Interviewer: The target is holo-[acyl-carrier-protein] synthase from Trueperella: MRSRRVCSSTRRRASVRTDSTVFNTLAGGLGVDIVHIPAFAKQLQAPGTRFRSVFSATELRTARRRAGATGTLNHHLAARWAGKEAFIKAWSSALLGQPPAIEPDRVDFSEIQVLSDAYGRPYIHLTGTIASAFGTSRPAAVVSLSHDGDYAIAICQLKGES

The starting design is a 90-residue minibinder: MDKERILRILEEVFGSERDREIALRLIRKAYERAKRNGDDPEEAFRRLRRRVRRKFQDDDWAVIRRALVIFGPEQMKRLFERVYEELKRA

Backbone model:
């Protein structure tokens, strides 16, 4: 009887927690973002803006090629910006309960490229620090883009691997 | 009047009225906390950035986060300090 218990209940859980892990495809990670295209266009042209530098050279070239003569460049860039944001949100949601993998204000968005395949399907291509932090142990990313009127929207899902 | 002057400052980086109203509300909260804590504007801005990091999924805080990405922390610090001074005069 030399030692005595200091606190009777500190180590024992009083109830079962059901939120500890997530293994299904829907819970792998999901992000959505919507962009108001006129507001986006103002930020592209604002004094001191770095907004063009959030796009890779490949992204800018592709957006210009798709835009044609009708002034649709802003909606193509806005959709890809929404795609980058949706990816970051999907990644954040896959880290539920844990700190972010990269500080949000240190993210280089040009490393989160929203590219198109030969058939115009969007996909995520990661480079640099983002690719290193995301790693190969993370679920694959799937992205879908749309626009209508003054808005562009993107949805990104990180497919779970069980 | 002071609100109108602040909103004109916010037009330099926020492209929609909705985003400017959200930014004003969040910066005002940061100012009021700084005032209670005795923080100078630089400390207040550092606290604002920490909240942006912790509030990553929050749609309102994303307004500030995107501006930090788009314009960089130095331009955003200067803008924050200008708004802070206007709030101080009120």
């Amino acid at each position: 009887m030399r030692s005595r218990r200091v606190c009777s209940s500190t180590r024992r859980r009083a109830s079962v927690r059901t939120d500890s892990t997530v293994f299904n495809t829907l819970a792998g990670g999901l992000g959505v973002d919507i962009v108001h295209i006129p507001a986006f266009a103002k930020q592209l042209q604002a004094p001191g803006t770095r907004f063009r530098s959030v796009f890779s050279a490949t992204e800018l070239r592709t957006a210009r090629r798709r835009a044609g003569a009708t002034g649709t460049l802003n909606h193509h860039l806005a959709a890809r910006w929404a795609g980058k944001e949706a990816f970051i949100k999907a990644w954040s949601s896959a880290l539920l309960g844990q700190p972010p993998a990269i500080e949000p204000d240190r993210v280089d968005f040009s490393e989160i490229q929203v590219l198109s395949d030969a058939y115009g399907r969007p996909y995520i291509h990661l480079t640099g620090t983002i690719a290193s932090a995301f790693g190969t142990s993370r679920p694959a990313a799937v992205v879908s883009l749309s626009h209508d009127g003054d808005y562009a929207i993107a949805i990104c899902q990180l497919k779970g691997e069980s | 009047m002071d609100k109108e002057r602040i909103l004109r400052i916010l037009e330099e980086v926020f492209g929609s009225e909705r985003d400017r109203e959200i930014a004003l509300r969040l910066i005002r909260k940061a100012y009021e906390r700084a005032k209670r804590n005795g923080d100078d504007p630089e400390e207040a801005f550092r606290r604002l950035r920490r909240r942006v990091r912790r509030k990553f999924q929050d749609d309102d805080w994303a307004v500030i986060r995107r501006a930090l990405v788009i314009f960089g922390p130095e331009q955003m610090k200067r803008l924050f300090e200008r708004v802070y001074e206007e709030l101080k005069r009120a």

How does it sit?

Designer: Every structure and outcome here comes from computation, with no measured affinities behind it. Binder helix 4 is central: its R65 and R66 form salt bridges to target E85, while its V69, I70 and F71 lie against target F109, Q43, F51 and the A46 to T49 loop. Binder F56 and Q57 meet target I88, K89 and S92, and helix 3 reaches the target's E103 to D105 loop.

Interviewer: Binder R49 pairs with target D105, and binder Q75 rests against target G48. Does R49K+Q75E improve complementarity?

Designer: No, predicted binding worsens, so the starting design remains the current lead. Neither new residue holds a steady contact, and either loss could be responsible.

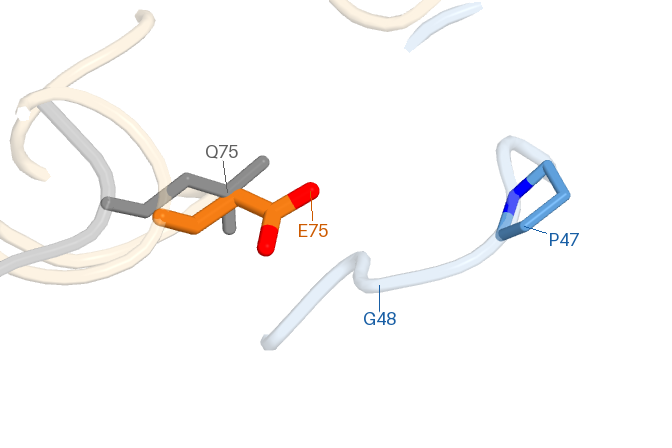
Q75E beside target P47 and G48, with the old side chain gray, the new one orange and target residues blue. Dashes in these pictures mark polar contacts in a single prediction; some don't hold up in repeat predictions, and the text doesn't count them.

Interviewer: Binder V69 touches target F109, and binder G72 grazes target R50. Is V69F+G72E worth it?

Designer: Probably not; binding is predicted to fall sharply. Binder F69 reaches target W81, V107 and F109, and both new residues contact target R50, but binder I70 loses target F51. The added bulk may unseat helix 4, or the loop may need glycine's flexibility.

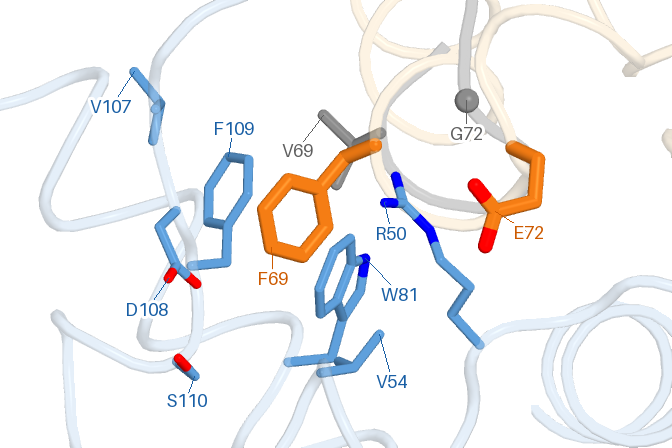
V69F+G72E with target residues including R50, W81, V107 and F109.

Interviewer: Binder V13 has a backbone hydrogen bond to target Q43. Binder I70 touches target Q43 and F51 and bonds to the R50 backbone. How does V13Y+I70T alter recognition?

Designer: Predicted recognition becomes much worse, and the mutant cannot be placed reliably. Threonine may be too small and polar, or tyrosine too large.

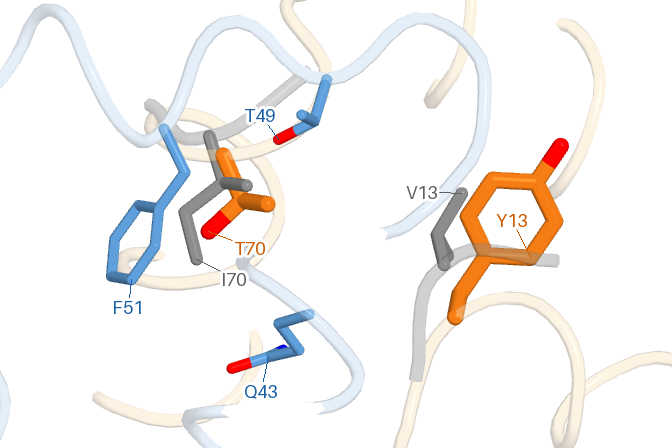
V13Y+I70T with target Q43, T49 and F51.

Interviewer: Binder F14, in a loop, only brushes target Q43. Where does F14M land relative to the current lead?

Designer: Above it in predicted binding, so F14M is carried forward. Methionine's contact with that glutamine is just as faint, leaving the gain unexplained.

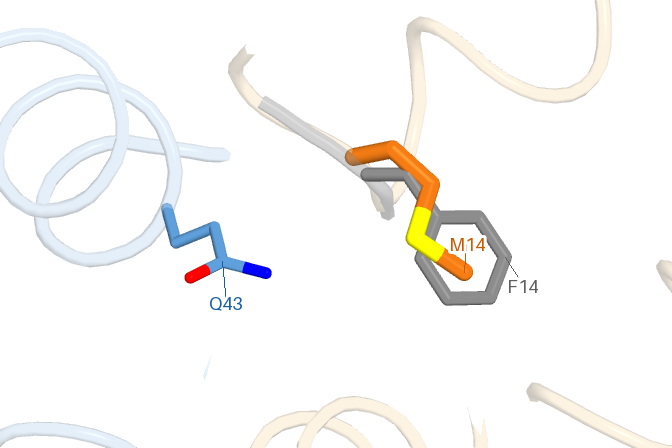
F14M beside target Q43.

Interviewer: Binder R53 now pairs with target E103 and D105 and touches P104, while binder Y84, in helix 5, has no steady contact. Does R53M+Y84F improve the fit?

Designer: Yes, predicted binding improves greatly, and this becomes the current lead. Binder M53 lies against target P104 and V107, suggesting that this acidic loop offers a useful hydrophobic patch, though Y84F may contribute too. Binder R49 loses its salt bridge, and binder R66 trades its bridges to target D33 and E85 for contacts with F40 and Q43.

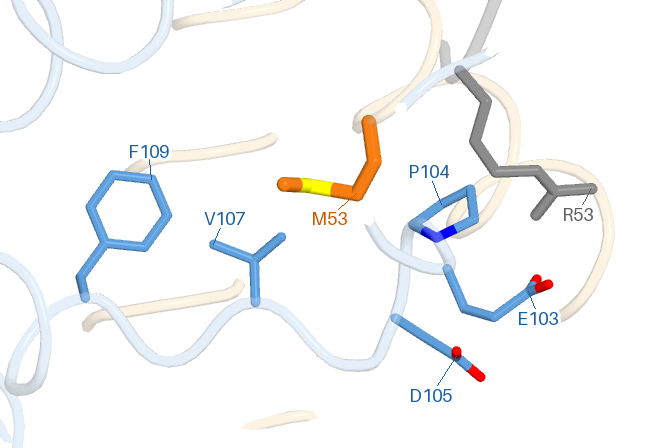
R53M with target E103, P104, D105, V107 and F109.

Interviewer: Binder loop residue S16 skims target A39. Is S16N worth making?

Designer: Not for binding; little change is expected, so serine stays. Asparagine hydrogen-bonds to target H36 and touches A39, perhaps only repaying the cost of displacing water.

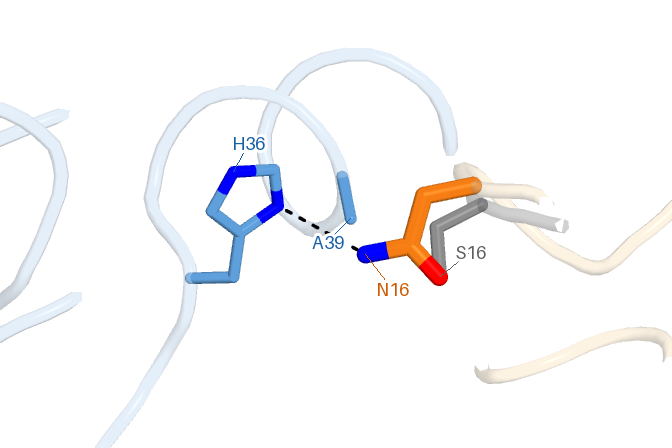
S16N with target H36 and A39.

Interviewer: Binder Q57 lies against target K89 and bonds to its backbone. Binder R65 pairs with target E85 and touches F109. What does Q57V+R65E do to recognition?

Designer: It is predicted to deteriorate badly, with no dependable bound arrangement. Valine's side chain cannot hydrogen-bond, and glutamate would face the target's negative E85. Either could be the cause.

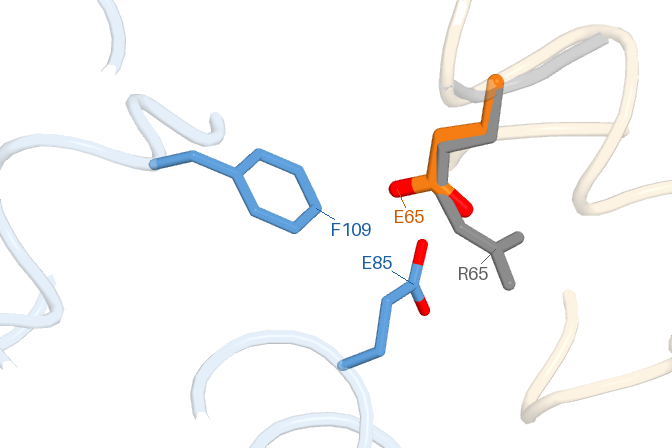
R65E laid onto the earlier design's pose, with target E85 and F109.

Interviewer: Binder F71 covers target Q43, A46, G48 and T49. Where does F71Y land?

Designer: Far below the current lead in the predictions, and its placement is uncertain. Only a hydroxyl is added, so the ring probably fits too closely against this loop to accommodate a polar group.

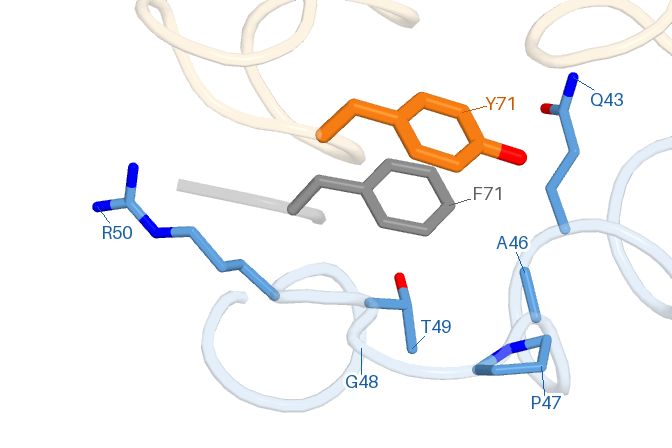
F71Y with target Q43 and A46 through R50.

Interviewer: Next to binder R65, with its bridge to target E85, binder R66 touches target F40 and W81 and hydrogen-bonds to Q43. Does R65K+R66M improve complementarity?

Designer: No, predicted binding is far weaker, with no trustworthy pose. Lysine keeps the charge and methionine some of the length, but one or both sites may need arginine's flat, hydrogen-bonding tip.

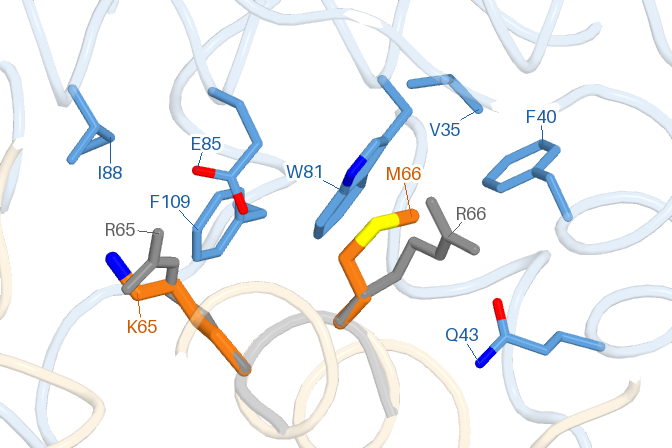
R65K+R66M laid onto the earlier design's pose, with target residues including F40, Q43, W81 and E85.

Interviewer: Binder V13 and R66 both hydrogen-bond to target Q43. Is V13D+R66E worthwhile?

Designer: Probably not; a large loss is predicted, and the binder's position is unresolved. Glutamate could be repelled by nearby target D33 and E85, although the new aspartate may also hurt.

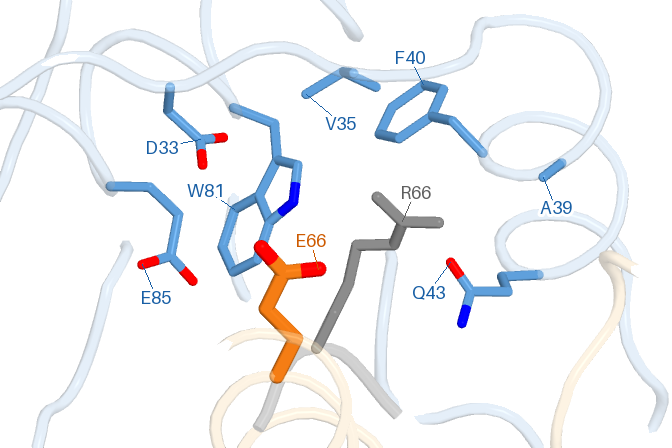
R66E with target residues including D33, F40, Q43, W81 and E85.

Interviewer: Binder R49 now only grazes target D105. How does R49F affect recognition?

Designer: Predicted recognition is about the same, so the current lead stands. The ring rests against that aspartate, which probably offers little to a hydrophobic partner.

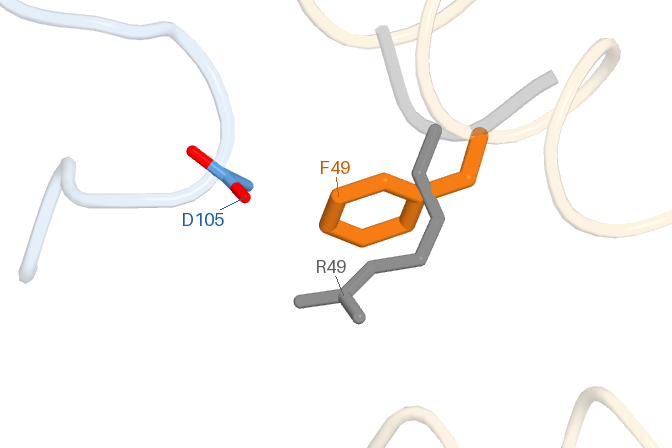
R49F beside target D105.

Interviewer: R66L alone replaces the binder arginine that meets target F40, W81 and Q43. Where does this mutant land?

Designer: Far below the current lead, with no convincing modelled complex. This isolates position 66 as important. Leucine could suit aromatic neighbours, so the missing ingredient is probably arginine's reach, hydrogen bonding or positive charge.

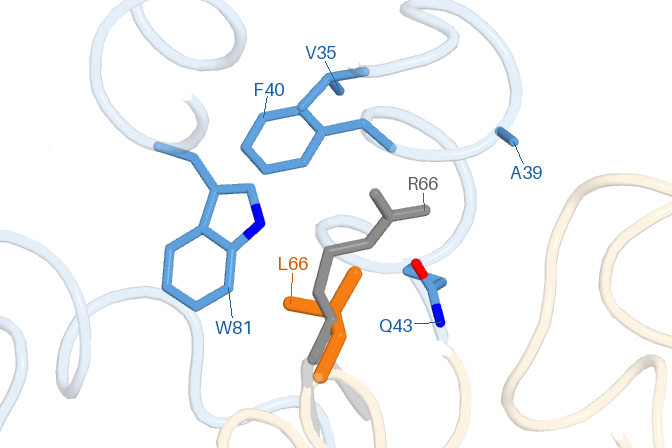
R66L with target V35, A39, F40, Q43 and W81.

Interviewer: Binder R49 has only its glancing contact with target D105. Does R49W make the surfaces match better?

Designer: No, predicted binding is about the same, and arginine stays. Tryptophan merely brushes target P104, suggesting this position is now peripheral.

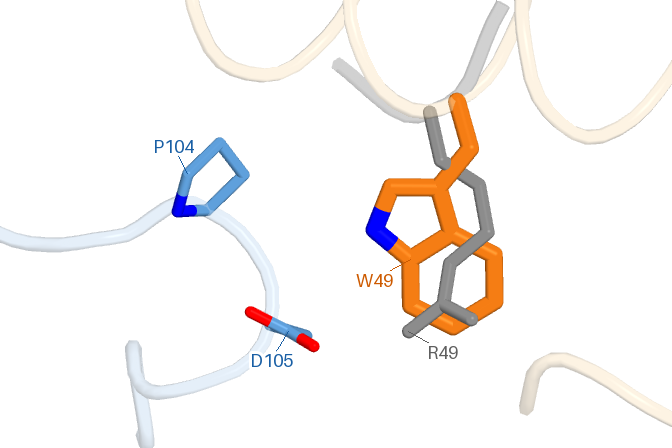
R49W with target P104 and D105.

Interviewer: Binder A67, in helix 4, just reaches target Q43. Is A67D worth it?

Designer: Probably not; binding is predicted to fall steeply, so the current lead keeps alanine. Aspartate does form a hydrogen bond to that glutamine, but partly burying a charge may cost more than the bond returns. It also favors helices less than alanine does.

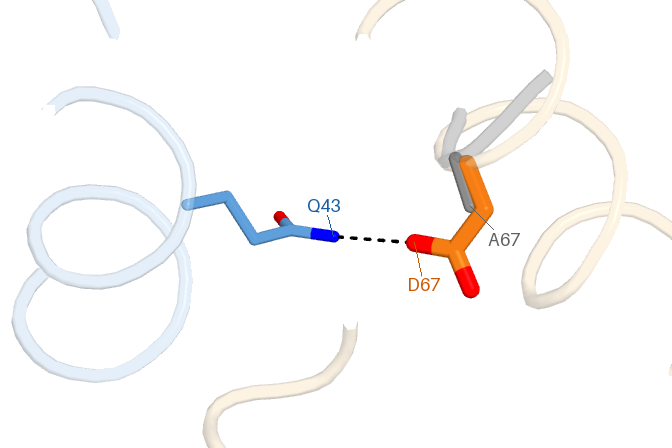
A67D beside target Q43.

Interviewer: Binder loop residue F56 now lies against target I88 and S92. How does F56V alter recognition?

Designer: Predicted recognition improves, making this the current lead. Valine keeps both contacts and adds target K89. A compact side chain may let the loop settle closer to that helix.

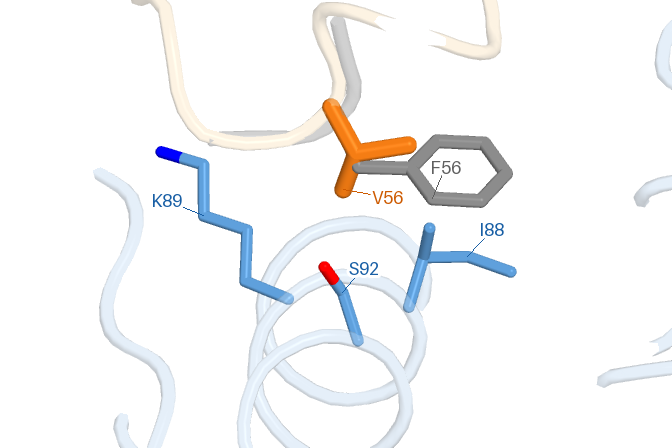
F56V with target I88, K89 and S92.

Interviewer: Binder D59 pairs with target K89 but sits near the target's like-charged D33. Binder R66 still meets target F40, W81 and Q43. Where does D59A+R66E land?

Designer: Far below the current lead in predicted binding, without a reliable placement. That fits the other substitutions at position 66, though removing the salt bridge at 59 could add to the loss.

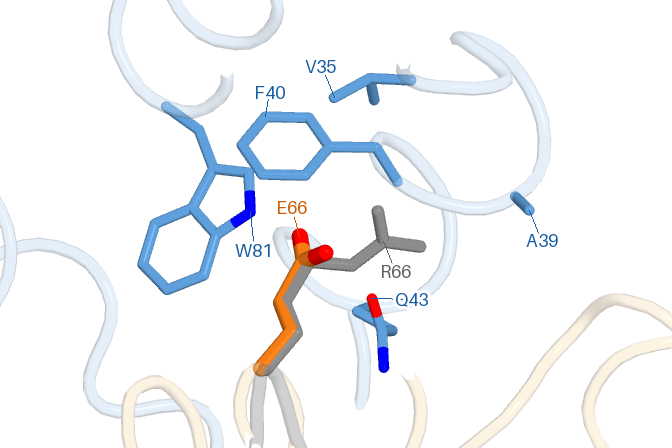
R66E laid onto the earlier design's pose, with target V35, A39, F40, Q43 and W81.

Interviewer: The binder's own R50, in helix 3, skims target P104. Does R50Y improve complementarity?

Designer: No, predicted binding is essentially unchanged, so it is not kept. Tyrosine leans on the proline, but binder I70 loses target T49, possibly cancelling any benefit.

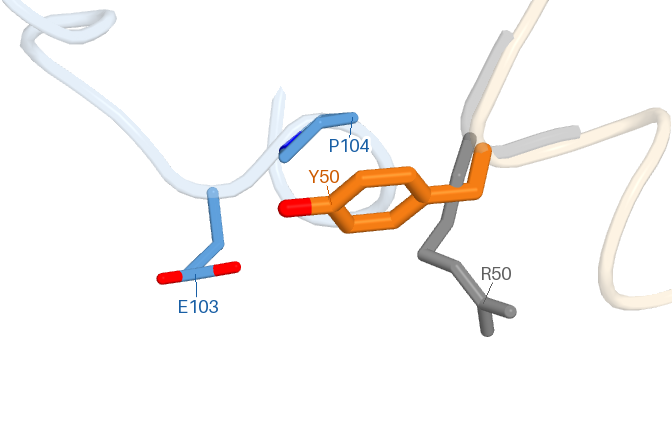
R50Y with target E103 and P104.

Interviewer: What about R50E, reversing that binder charge beside target P104? Worth it?

Designer: Not for binding; the prediction is about level, and arginine stays. Glutamate also hardly reaches the proline, so charge here seems to matter little.

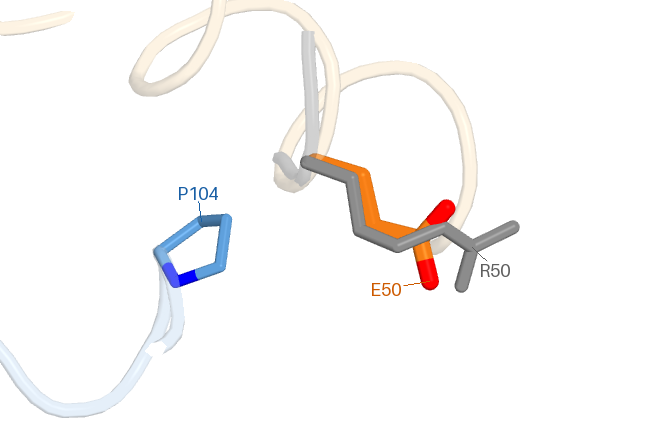
R50E beside target P104.

Interviewer: Which design comes out best overall?

Designer: The one carrying F14M+R53M+F56V+Y84F, with a confidently modelled interface and far better predicted binding than the start: MDKERILRILEEVMGSERDREIALRLIRKAYERAKRNGDDPEEAFRRLRRRVMRKVQDDDWAVIRRALVIFGPEQMKRLFERVFEELKRA

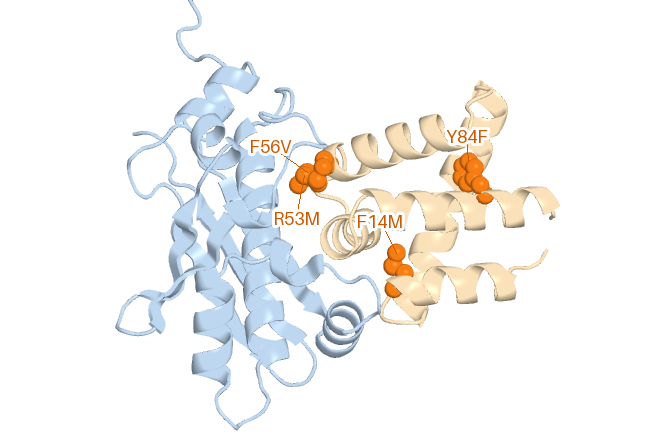
The whole final complex, with the target pale blue, the binder pale orange and side chains that differ from the start as orange spheres.

Interviewer: What does this target want from a binder?

Designer: The predictions favor keeping binder helix 4 intact, especially arginine at 66 against target F40, W81 and Q43, phenylalanine at 71 over target A46 to T49, and a small, uncharged residue at 67. Binder Q57, R65, V69 and I70 also look worth keeping for their hydrogen bonds, salt bridge and hydrophobic contacts, though each is changed only alongside another residue.

The predictions also favor compact valine at binder 56 against target I88, K89 and S92, and probably methionine at binder 53 against target P104 and V107. Binder positions 16, 49 and 50 tolerate the single substitutions tried without gaining from them. The computed outcomes argue against acids at binder 65 to 67, a hydroxyl on the ring at 71, and assuming that extra contacts mean stronger predicted binding.